A binder to this site on an Rrf2 family protein from Peptococcus faced a mixed chemical problem. Small nonpolar residues lay among acidic and basic side chains, so covering the hydrophobic surface also meant accommodating charges that are costly to remove from water. The structures and outcomes below were all computed, and remain plausible predictions that no experiment has checked.

Target sequence: MALNVTTDYAIRILLFLSANAPLGVSVTGKIIAEDMRIPYNYFLKIVPHLKRAGFIESFQGKNGGFALVRQPEDITLYDVIAAMDDDLVVSECLHNPAACGRNASSHCAVHNVFSDIQTNLDKHLKSVTLDQLQHNQQLIDDLKPVDG

Starting antibody Fv: VH: DVQLQESGPSLVKPSQTLSLTCSVTGDSIKYMYLSWIRKFPGNRLEYMGYVGLRGETLYNPSLKSRISITRDTSKNQYYLDLNSVTTEDTATYYCANYNLSYWGQGTLVTVSA VL: DIVLTQSPATLSVTPGNSVSLSCRASQSVGISLHWYQQKSHESPRLLIKFASHLESGIPSRFSGSGSGTDFTLSINSVETEDFGMYFCQQRYREIATFGGGTKLEIK

A model of the two together, with the target as the first chain:
Amino acid sequence: MALNVTTDYAIRILLFLSANAPLGVSVTGKIIAEDMRIPYNYFLKIVPHLKRAGFIESFQGKNGGFALVRQPEDITLYDVIAAMDDDLVVSECLHNPAACGRNASSHCAVHNVFSDIQTNLDKHLKSVTLDQLQHNQQLIDDLKPVDG
Amino acid sequence: DVQLQESGPSLVKPSQTLSLTCSVTGDSIKYMYLSWIRKFPGNRLEYMGYVGLRGETLYNPSLKSRISITRDTSKNQYYLDLNSVTTEDTATYYCANYNLSYWGQGTLVTVSA
Amino acid sequence: DIVLTQSPATLSVTPGNSVSLSCRASQSVGISLHWYQQKSHESPRLLIKFASHLESGIPSRFSGSGSGTDFTLSINSVETEDFGMYFCQQRYREIATFGGGTKLEIK
Repeated sequence: MALNVTTDYAIRILLFLSANAPLGVSVTGKIIAEDMRIPYNYFLKIVPHLKRAGFIESFQGKNGGFALVRQPEDITLYDVIAAMDDDLVVSECLHNPAACGRNASSHCAVHNVFSDIQTNLDKHLKSVTLDQLQHNQQLIDDLKPVDG
Repeated sequence: DVQLQESGPSLVKPSQTLSLTCSVTGDSIKYMYLSWIRKFPGNRLEYMGYVGLRGETLYNPSLKSRISITRDTSKNQYYLDLNSVTTEDTATYYCANYNLSYWGQGTLVTVSA
Repeated sequence: DIVLTQSPATLSVTPGNSVSLSCRASQSVGISLHWYQQKSHESPRLLIKFASHLESGIPSRFSGSGSGTDFTLSINSVETEDFGMYFCQQRYREIATFGGGTKLEIK
């Protein structure tokens, strides 16, 4: 159970914009990709998903680039995973009954336990906002040694 | 290109539920936040709420528990239900994307006895 | 809720002249202030996003300025097709809110 690399990059893009620019103020794609160490060809593939979901907007012209268009407290990890058409599933049989070895996912006690675990995982992902991630990152940065 | 089209009754009686459908073409709604907006006879616009990528919703507090926005990704449609309507709910209803850059044509719903 | 106050409520103008429409927010919305035009029997049309960015396909006679609480939509040399309602809208904080509108009409 792991996120796709493109979902990880999407989270980095949004965190960069959230931390480094006011809402609606653009940053060039090259700056975002360089600072967050995202291969530029992946950056270009990810941006359409984030625009379509309404998390970022593109701006043309000499001051062009990409800007965050929702407040960080309004974007959850669950939302970003969904926008990237990704999934975080604790067991394959939760989405594919044929992957359940018993071929009876609705009657399997193990399936029911994993379903409960999945529900709690999804609930937690819905509770983690981009704002919380920024705050937690700032706390980590503040705890770093004075001389770094 | 993305297109949105509202459908539903044009006349609803007081105390009933107003139910509208927005049909979306040109993209899958499972990747979009989708909104309902209404315009009252006096040209006042009100943002009603949205439904998100996994069915989560946010509603205008002025509508409280009267509003429900749902979706069906298999039909590429999303829905507005507004309960216990009064004549004050007479308005033109629009569906739109989150950024309000794509709008449906709008449908006038009159609430009268 | 963030209240947007538009003024004037009605603006009469002779085609060819220029006008400015005001939108004032009850608290700062940064630059997350957007302008829409609505003509009779049409859906709203996005003109300006994020205070000053002209939407694709909108004539360059439209421009926007401002940040924080005070915003202006300007129309240079008004054309007959420009008459109608103009709304500002914020998406800085949920729930998004609209201004009361300015009616632009022929003098």

The prefixes H: and L: mark the binder's heavy and light chains, and target residues have no prefix. Numbering is sequential along each chain. Each round mutated the template, meaning the best design so far, and was compared with it.

## Round 1: H:E56N and L:F50Y

Together, H:E56N and L:F50Y greatly reduced predicted binding, so the starting design remained the template. H:E56 had sat near the like charge of D79, while L:F50 rested against G24, F59 and V69. A new hydroxyl may have suited that nonpolar patch poorly, but the variant could not be placed reliably, and neither mutation could be singled out.

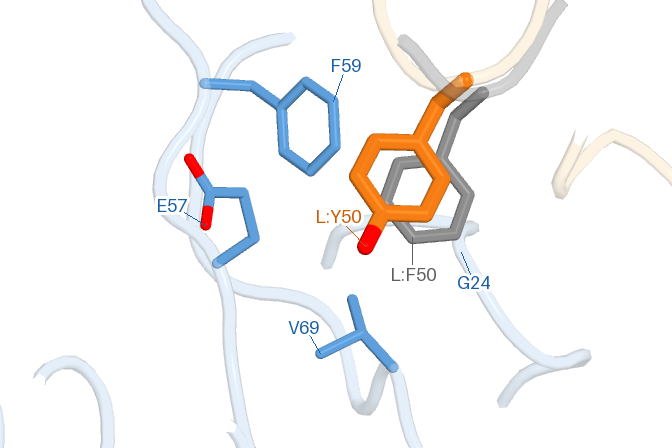
L:F50Y is shown with G24, E57, F59 and V69, with the old side chain gray, the new one orange and target residues blue. The close-ups each come from a single predicted structure, whose polar contacts are dashed; the discussion ignores those that don't recur across predictions.

## Round 2: L:S32D and L:H53M

The pair L:S32D and L:H53M was far inferior by the score and was dropped. L:S32 had grazed L23, and L:H53 had lain against F59. Placing a charge beside leucine or removing a ring from beside phenylalanine could have been costly, although there was no dependable model of the new contacts.

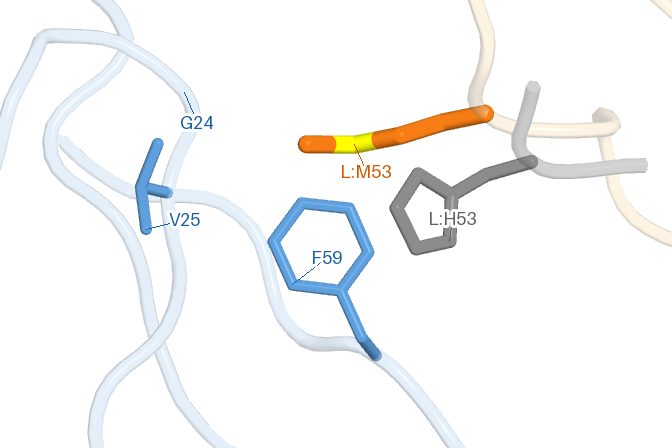
L:H53M is shown with G24, V25 and F59.

## Round 3: H:N99Q

H:N99Q left predicted binding essentially unchanged. In the third heavy-chain loop, asparagine had only brushed G54, E57 and V69. Glutamine, one methylene longer, formed a hydrogen bond to the K51 backbone, but this was not enough to replace the template.

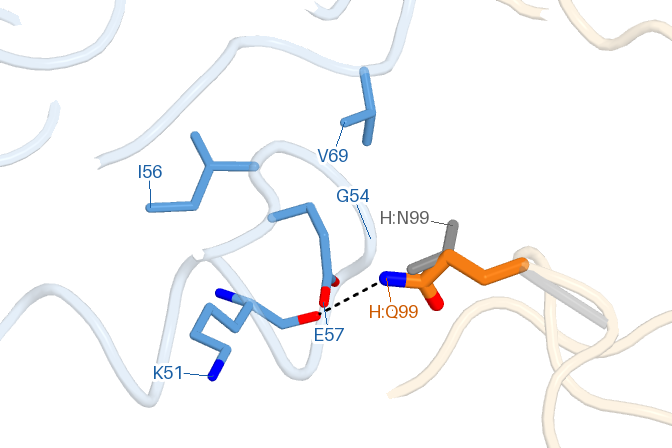
H:N99Q is shown with K51, G54, I56, E57 and V69.

## Round 4: H:N99Q and L:G30E

Combining H:N99Q with L:G30E improved predicted binding, and both entered the template. Glutamine again reached the K51 backbone. L:G30 had made no consistent contact, whereas glutamate lightly touched P22 and L23. Comparison with round 3 pointed to L:G30E, alone or in concert with the glutamine, though such faint contacts did not explain the gain.

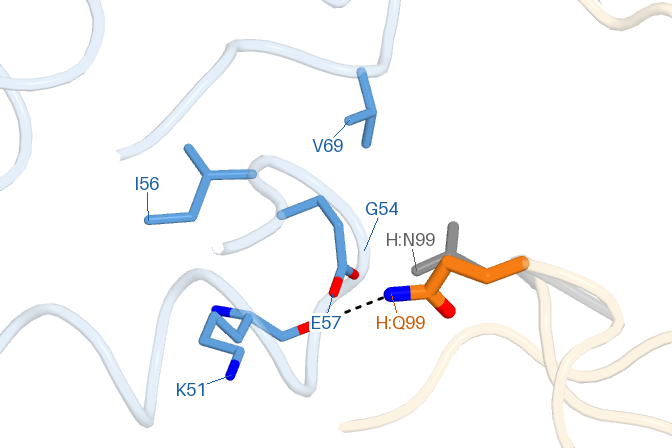
H:N99Q is shown among K51, G54, I56, E57 and V69.

## Round 5: H:Y31F and L:S32A

The design with H:Y31F and L:S32A was superior by the score and became the template. Phenylalanine kept the ring against R52 and D85 but gave up tyrosine's hydrogen bond to D85. Alanine grazed L23 as serine had. Each mutation removed a hydroxyl, perhaps lowering the cost of shedding water, but their contributions could not be separated.

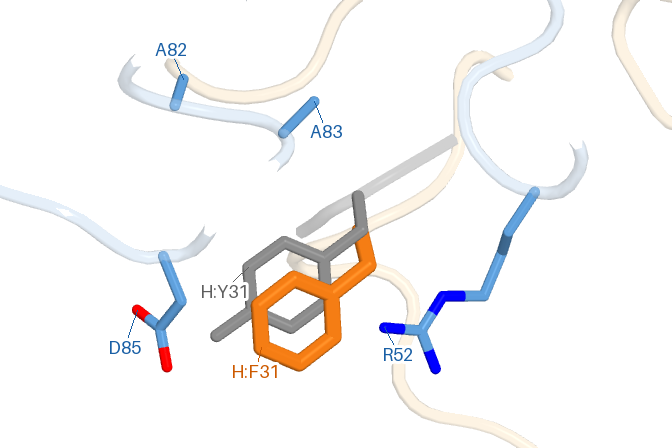
H:Y31F is shown with R52, A82, A83 and D85.

## Round 6: H:Y33H

H:Y33H was about level by the score and was not kept. Tyrosine's packing against F55 and R70 gave way to histidine's hydrogen bonds with R70 and the A53 backbone. Elsewhere, H:L53 met A53, H:Y98 met G54, and H:Q99 bonded to the I56 backbone. These gains may simply have offset the lost packing.

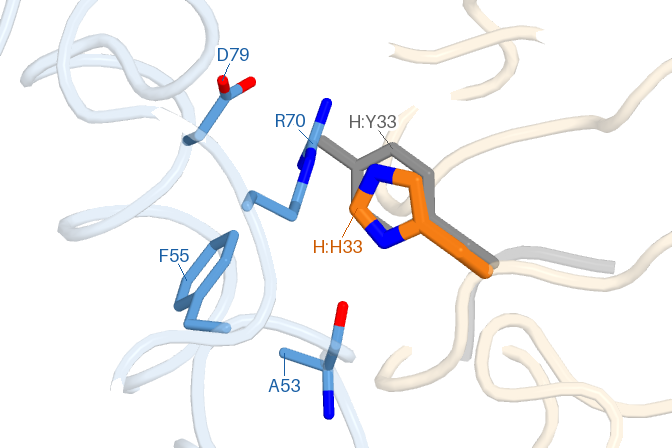
H:Y33H is shown with A53, F55, R70 and D79.

## Round 7: H:L34G

Predicted binding improved with H:L34G, which was carried forward. Neither residue at this position in the first heavy-chain loop made a lasting target contact. However, the neighboring H:Y33 traded F55 for A53 and gained a hydrogen bond to R70, while H:Y98 settled against G54 and L:R93 lost its salt bridge to E73. The benefit was probably indirect, with glycine giving the loop room or freedom to adjust.

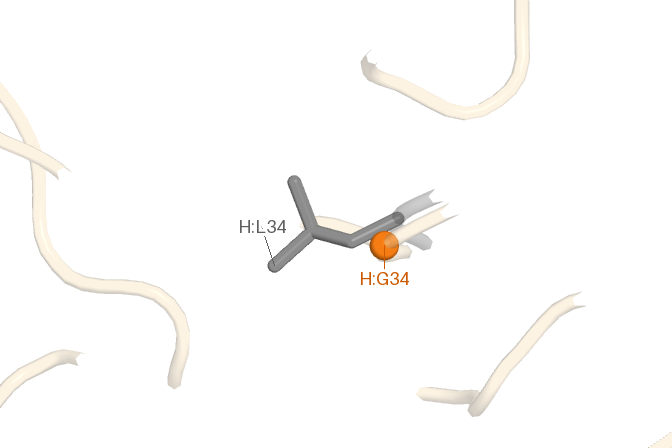
H:L34G is shown, with no target residue near enough to draw.

## Round 8: H:Q99N and L:R93S

H:Q99N with L:R93S reduced predicted binding, and the template stood. Asparagine lost the bond to the K51 backbone. L:R93 had lain against Q71 and E73 and formed a salt bridge with D74, whereas serine held no contact. Withdrawing a positive charge from that acidic patch was a plausible cost, although it was not tested alone.

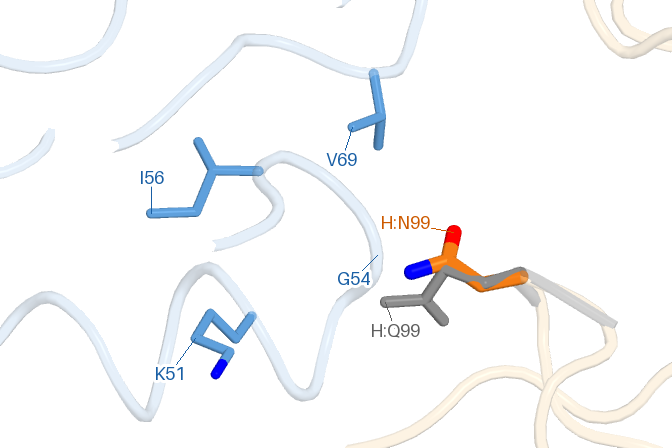
H:Q99N is shown with K51, G54, I56 and V69.

## Round 9: H:Q99N and H:S101D

With H:Q99N and H:S101D, predicted binding was about unchanged, and neither was adopted. The K51 bond disappeared again, and aspartate brought a like charge near E57, where serine had made no steady contact. Tolerance of both suggested that the bond was dispensable, and that arginine had been the greater loss in round 8.

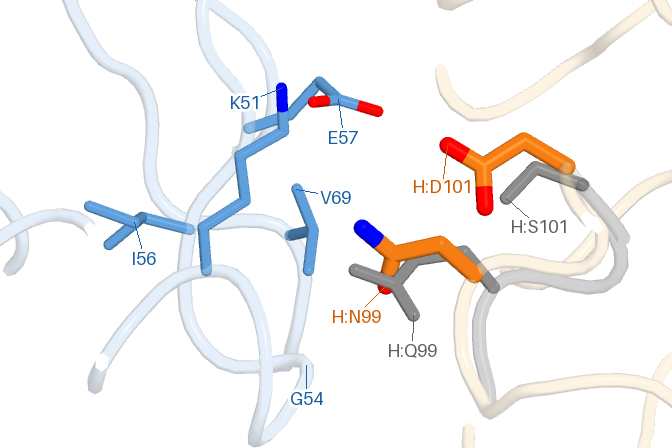
H:Q99N and H:S101D are shown with K51, G54, I56, E57 and V69.

## Round 10: L:H53Y

L:H53Y was comparable by the score, so the template stayed. Tyrosine lay against F59 as histidine had, and L:R93 regained its salt bridge to E73. Either flat ring apparently suited the target's phenylalanine.

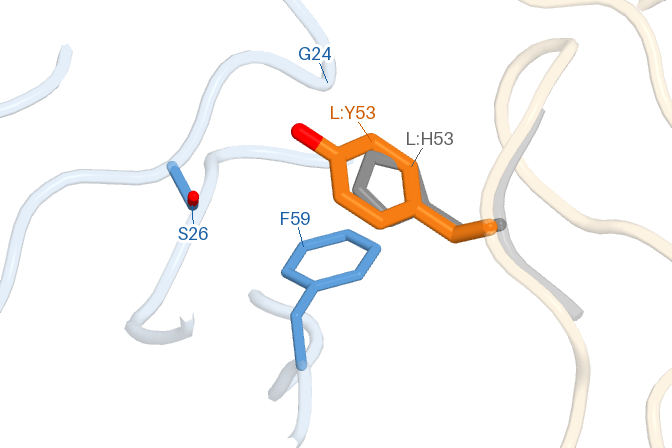
L:H53Y is shown with G24, S26 and F59.

## Round 11: H:L53D and L:E30Y

Introducing H:L53D and L:E30Y sharply reduced predicted binding, and both were discarded. H:L53 had covered A82 and A83 on a target helix, and L:E30 had skimmed P22 and L23. No trustworthy arrangement emerged for the variant. A carboxylate would be a poor partner for alanine methyl groups, but losing the glutamate from round 4 may also have mattered.

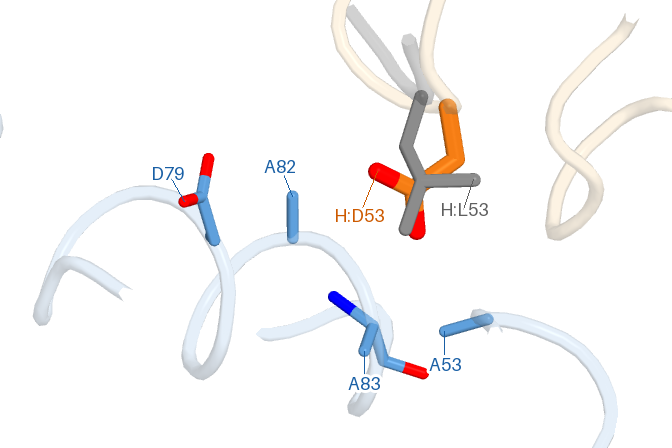
H:L53D, overlaid on the earlier design's pose, is shown with A53, D79, A82 and A83.

## Round 12: H:L53G and L:E94D

H:L53G plus L:E94D was far inferior by the score and was set aside. Glycine lost leucine's contacts with A82 and A83. The shorter L:D94 lost glutamate's salt bridge to R70 yet stayed against the like charge of D74. The contact of H:F31 with R52 and the bond from H:Y33 to R70 also vanished. Either shortening could have unsettled the interface.

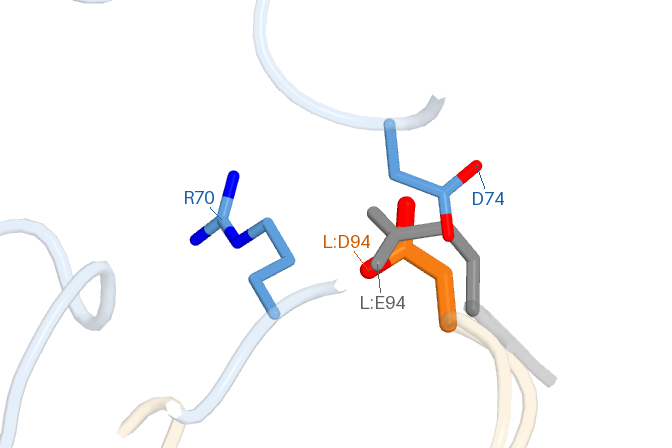
L:E94D is shown with R70 and D74.

## Round 13: H:F31K and H:Q99N

Predicted binding was greatly reduced by H:F31K with H:Q99N, leaving the template in place. Lysine still lay against R52, but put a positive charge where a neutral ring had been. The salt bridge from H:K30 to D85 was lost, as was glutamine's bond to K51. Since H:Q99N had been tolerated in round 9, repulsion from R52 seemed the likelier cause.

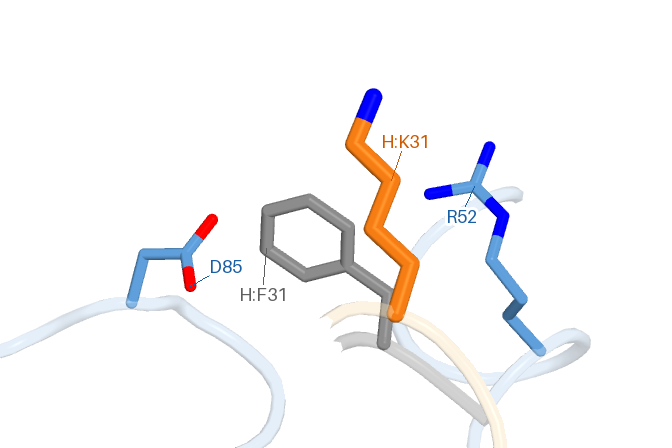
H:F31K is shown with R52 and D85.

## Round 14: L:I31L

L:I31L made little difference to predicted binding and was not retained. Isoleucine had pressed against G24, whereas leucine only brushed L23, G24 and V25, and L:R93 recovered its bridge to E73. This target loop seemed to accept either branching pattern.

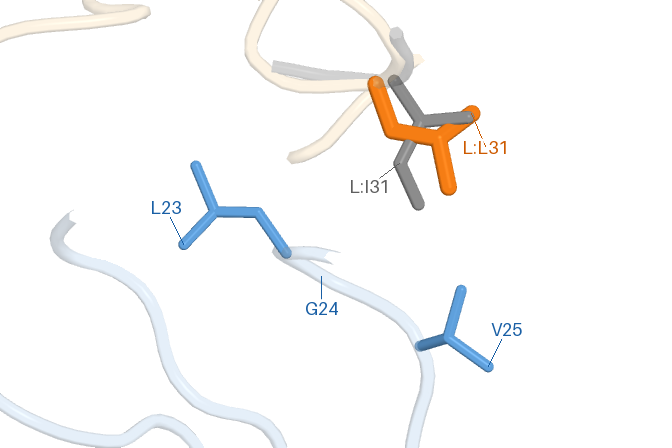
L:I31L is shown with L23, G24 and V25.

## Round 15: L:Y92K

By the score, L:Y92K roughly matched the template and did not replace it. Both residues made a backbone hydrogen bond to Q71. Main-chain bonds can survive a change of side chain, which probably explained the tolerance.

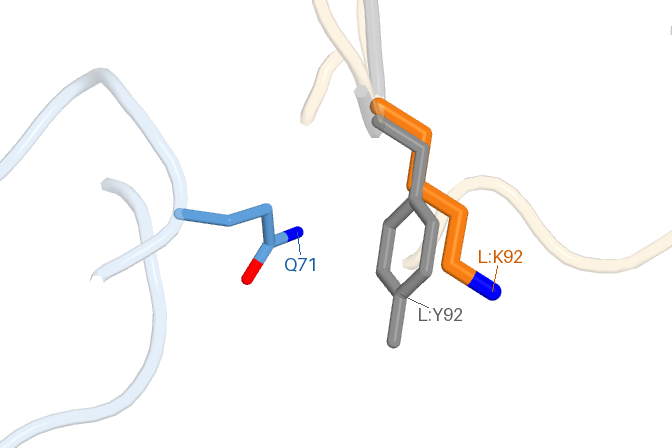
L:Y92K is shown with Q71.

## Round 16: H:D27E and H:Y33E

The variant with H:D27E and H:Y33E was far inferior by the score and was dropped. H:E27 kept aspartate's salt bridge to R52 and added packing there. H:E33 formed a salt bridge to R70 in place of tyrosine's hydrogen bond and its packing against A53 and R70.

Elsewhere, H:R54 paired with D79 but left A82 and the D86 backbone, and H:Y98 lost its bond to R70. H:Q99 gained contact with G54, and L:R93 paired with E73. The added salt bridges apparently could not repay the lost packing and hydrogen bonds, though neither mutation was isolated.

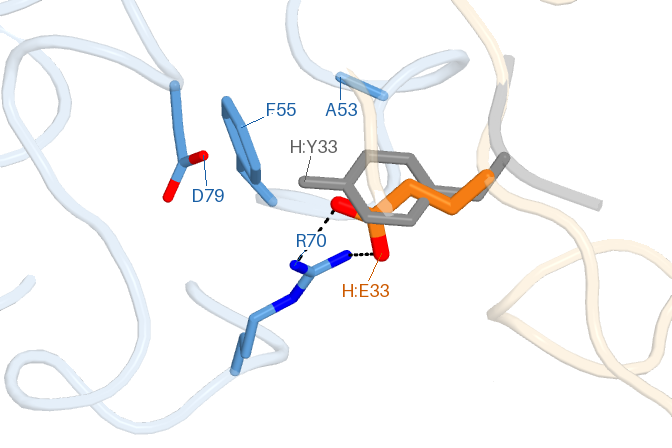
H:Y33E is shown with A53, F55, R70 and D79.

## Round 17: H:F31Y and H:L53R

H:F31Y with H:L53R greatly reduced predicted binding, and neither was kept. Tyrosine retained the contact with R52 but not D85. Arginine lay against A83 and bonded to its backbone, but no longer covered A82. H:K30 also lost its bridge to D85, and H:Y33 its packing on R70. A long, charged side chain may have fitted the alanine patch poorly, with the restored hydroxyl possibly adding to the cost.

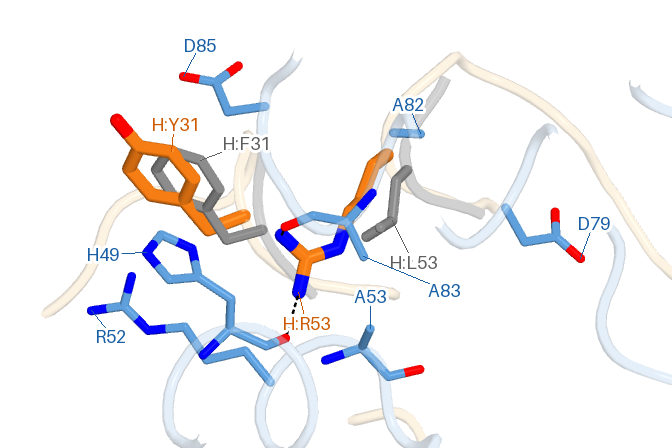
H:L53R and H:F31Y are shown with H49, R52, A53, D79, A82, A83 and D85.

## The resulting design

The best design was the template from round 7, carrying H:Y31F, H:L34G, H:N99Q, L:G30E and L:S32A. It was far superior to the start by the score, and its interface was predicted with confidence.

Final sequence: VH: DVQLQESGPSLVKPSQTLSLTCSVTGDSIKFMYGSWIRKFPGNRLEYMGYVGLRGETLYNPSLKSRISITRDTSKNQYYLDLNSVTTEDTATYYCANYQLSYWGQGTLVTVSA VL: DIVLTQSPATLSVTPGNSVSLSCRASQSVEIALHWYQQKSHESPRLLIKFASHLESGIPSRFSGSGSGTDFTLSINSVETEDFGMYFCQQRYREIATFGGGTKLEIK

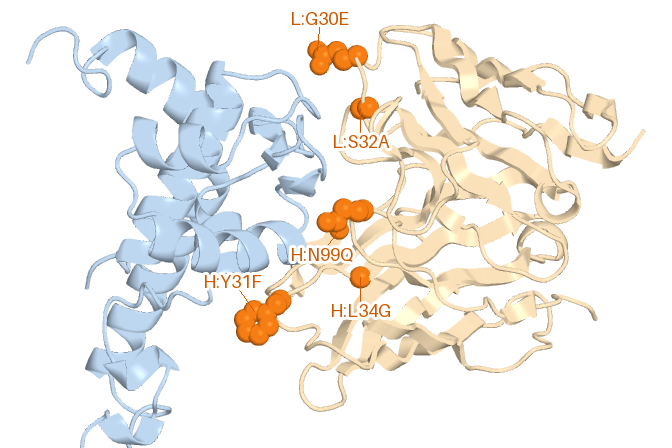
The whole complex is shown with the target pale blue, the binder pale orange and side chains that differ from the start as orange spheres.

## What the predictions favored

On the heavy chain, the predictions favored leucine at H:53 over A82 and A83, phenylalanine at H:31 against R52 and D85, and tyrosine or histidine at H:33 beside R70. Glycine was preferred to leucine at H:34. On the light chain, they favored phenylalanine at L:50 and either histidine or tyrosine at L:53 against F59, with glutamate at L:30 on the periphery.

Polar partners completed the modelled interface. R70 was also held by H:Y50, H:Y98 and L:E94, while H:D27 paired with R52, H:K30 with D85, L:K49 with E57 and L:R93 with D74. H:R54 reached the D86 backbone. Positions H:99, L:31 and L:92 tolerated the alternatives tried.

The warnings came from paired mutations and were therefore less certain. The predictions disfavored a charge or glycine at H:53, a positive charge beside R52, shorter side chains at L:93 or L:94, and exchanging the ring at H:33 for a salt bridge.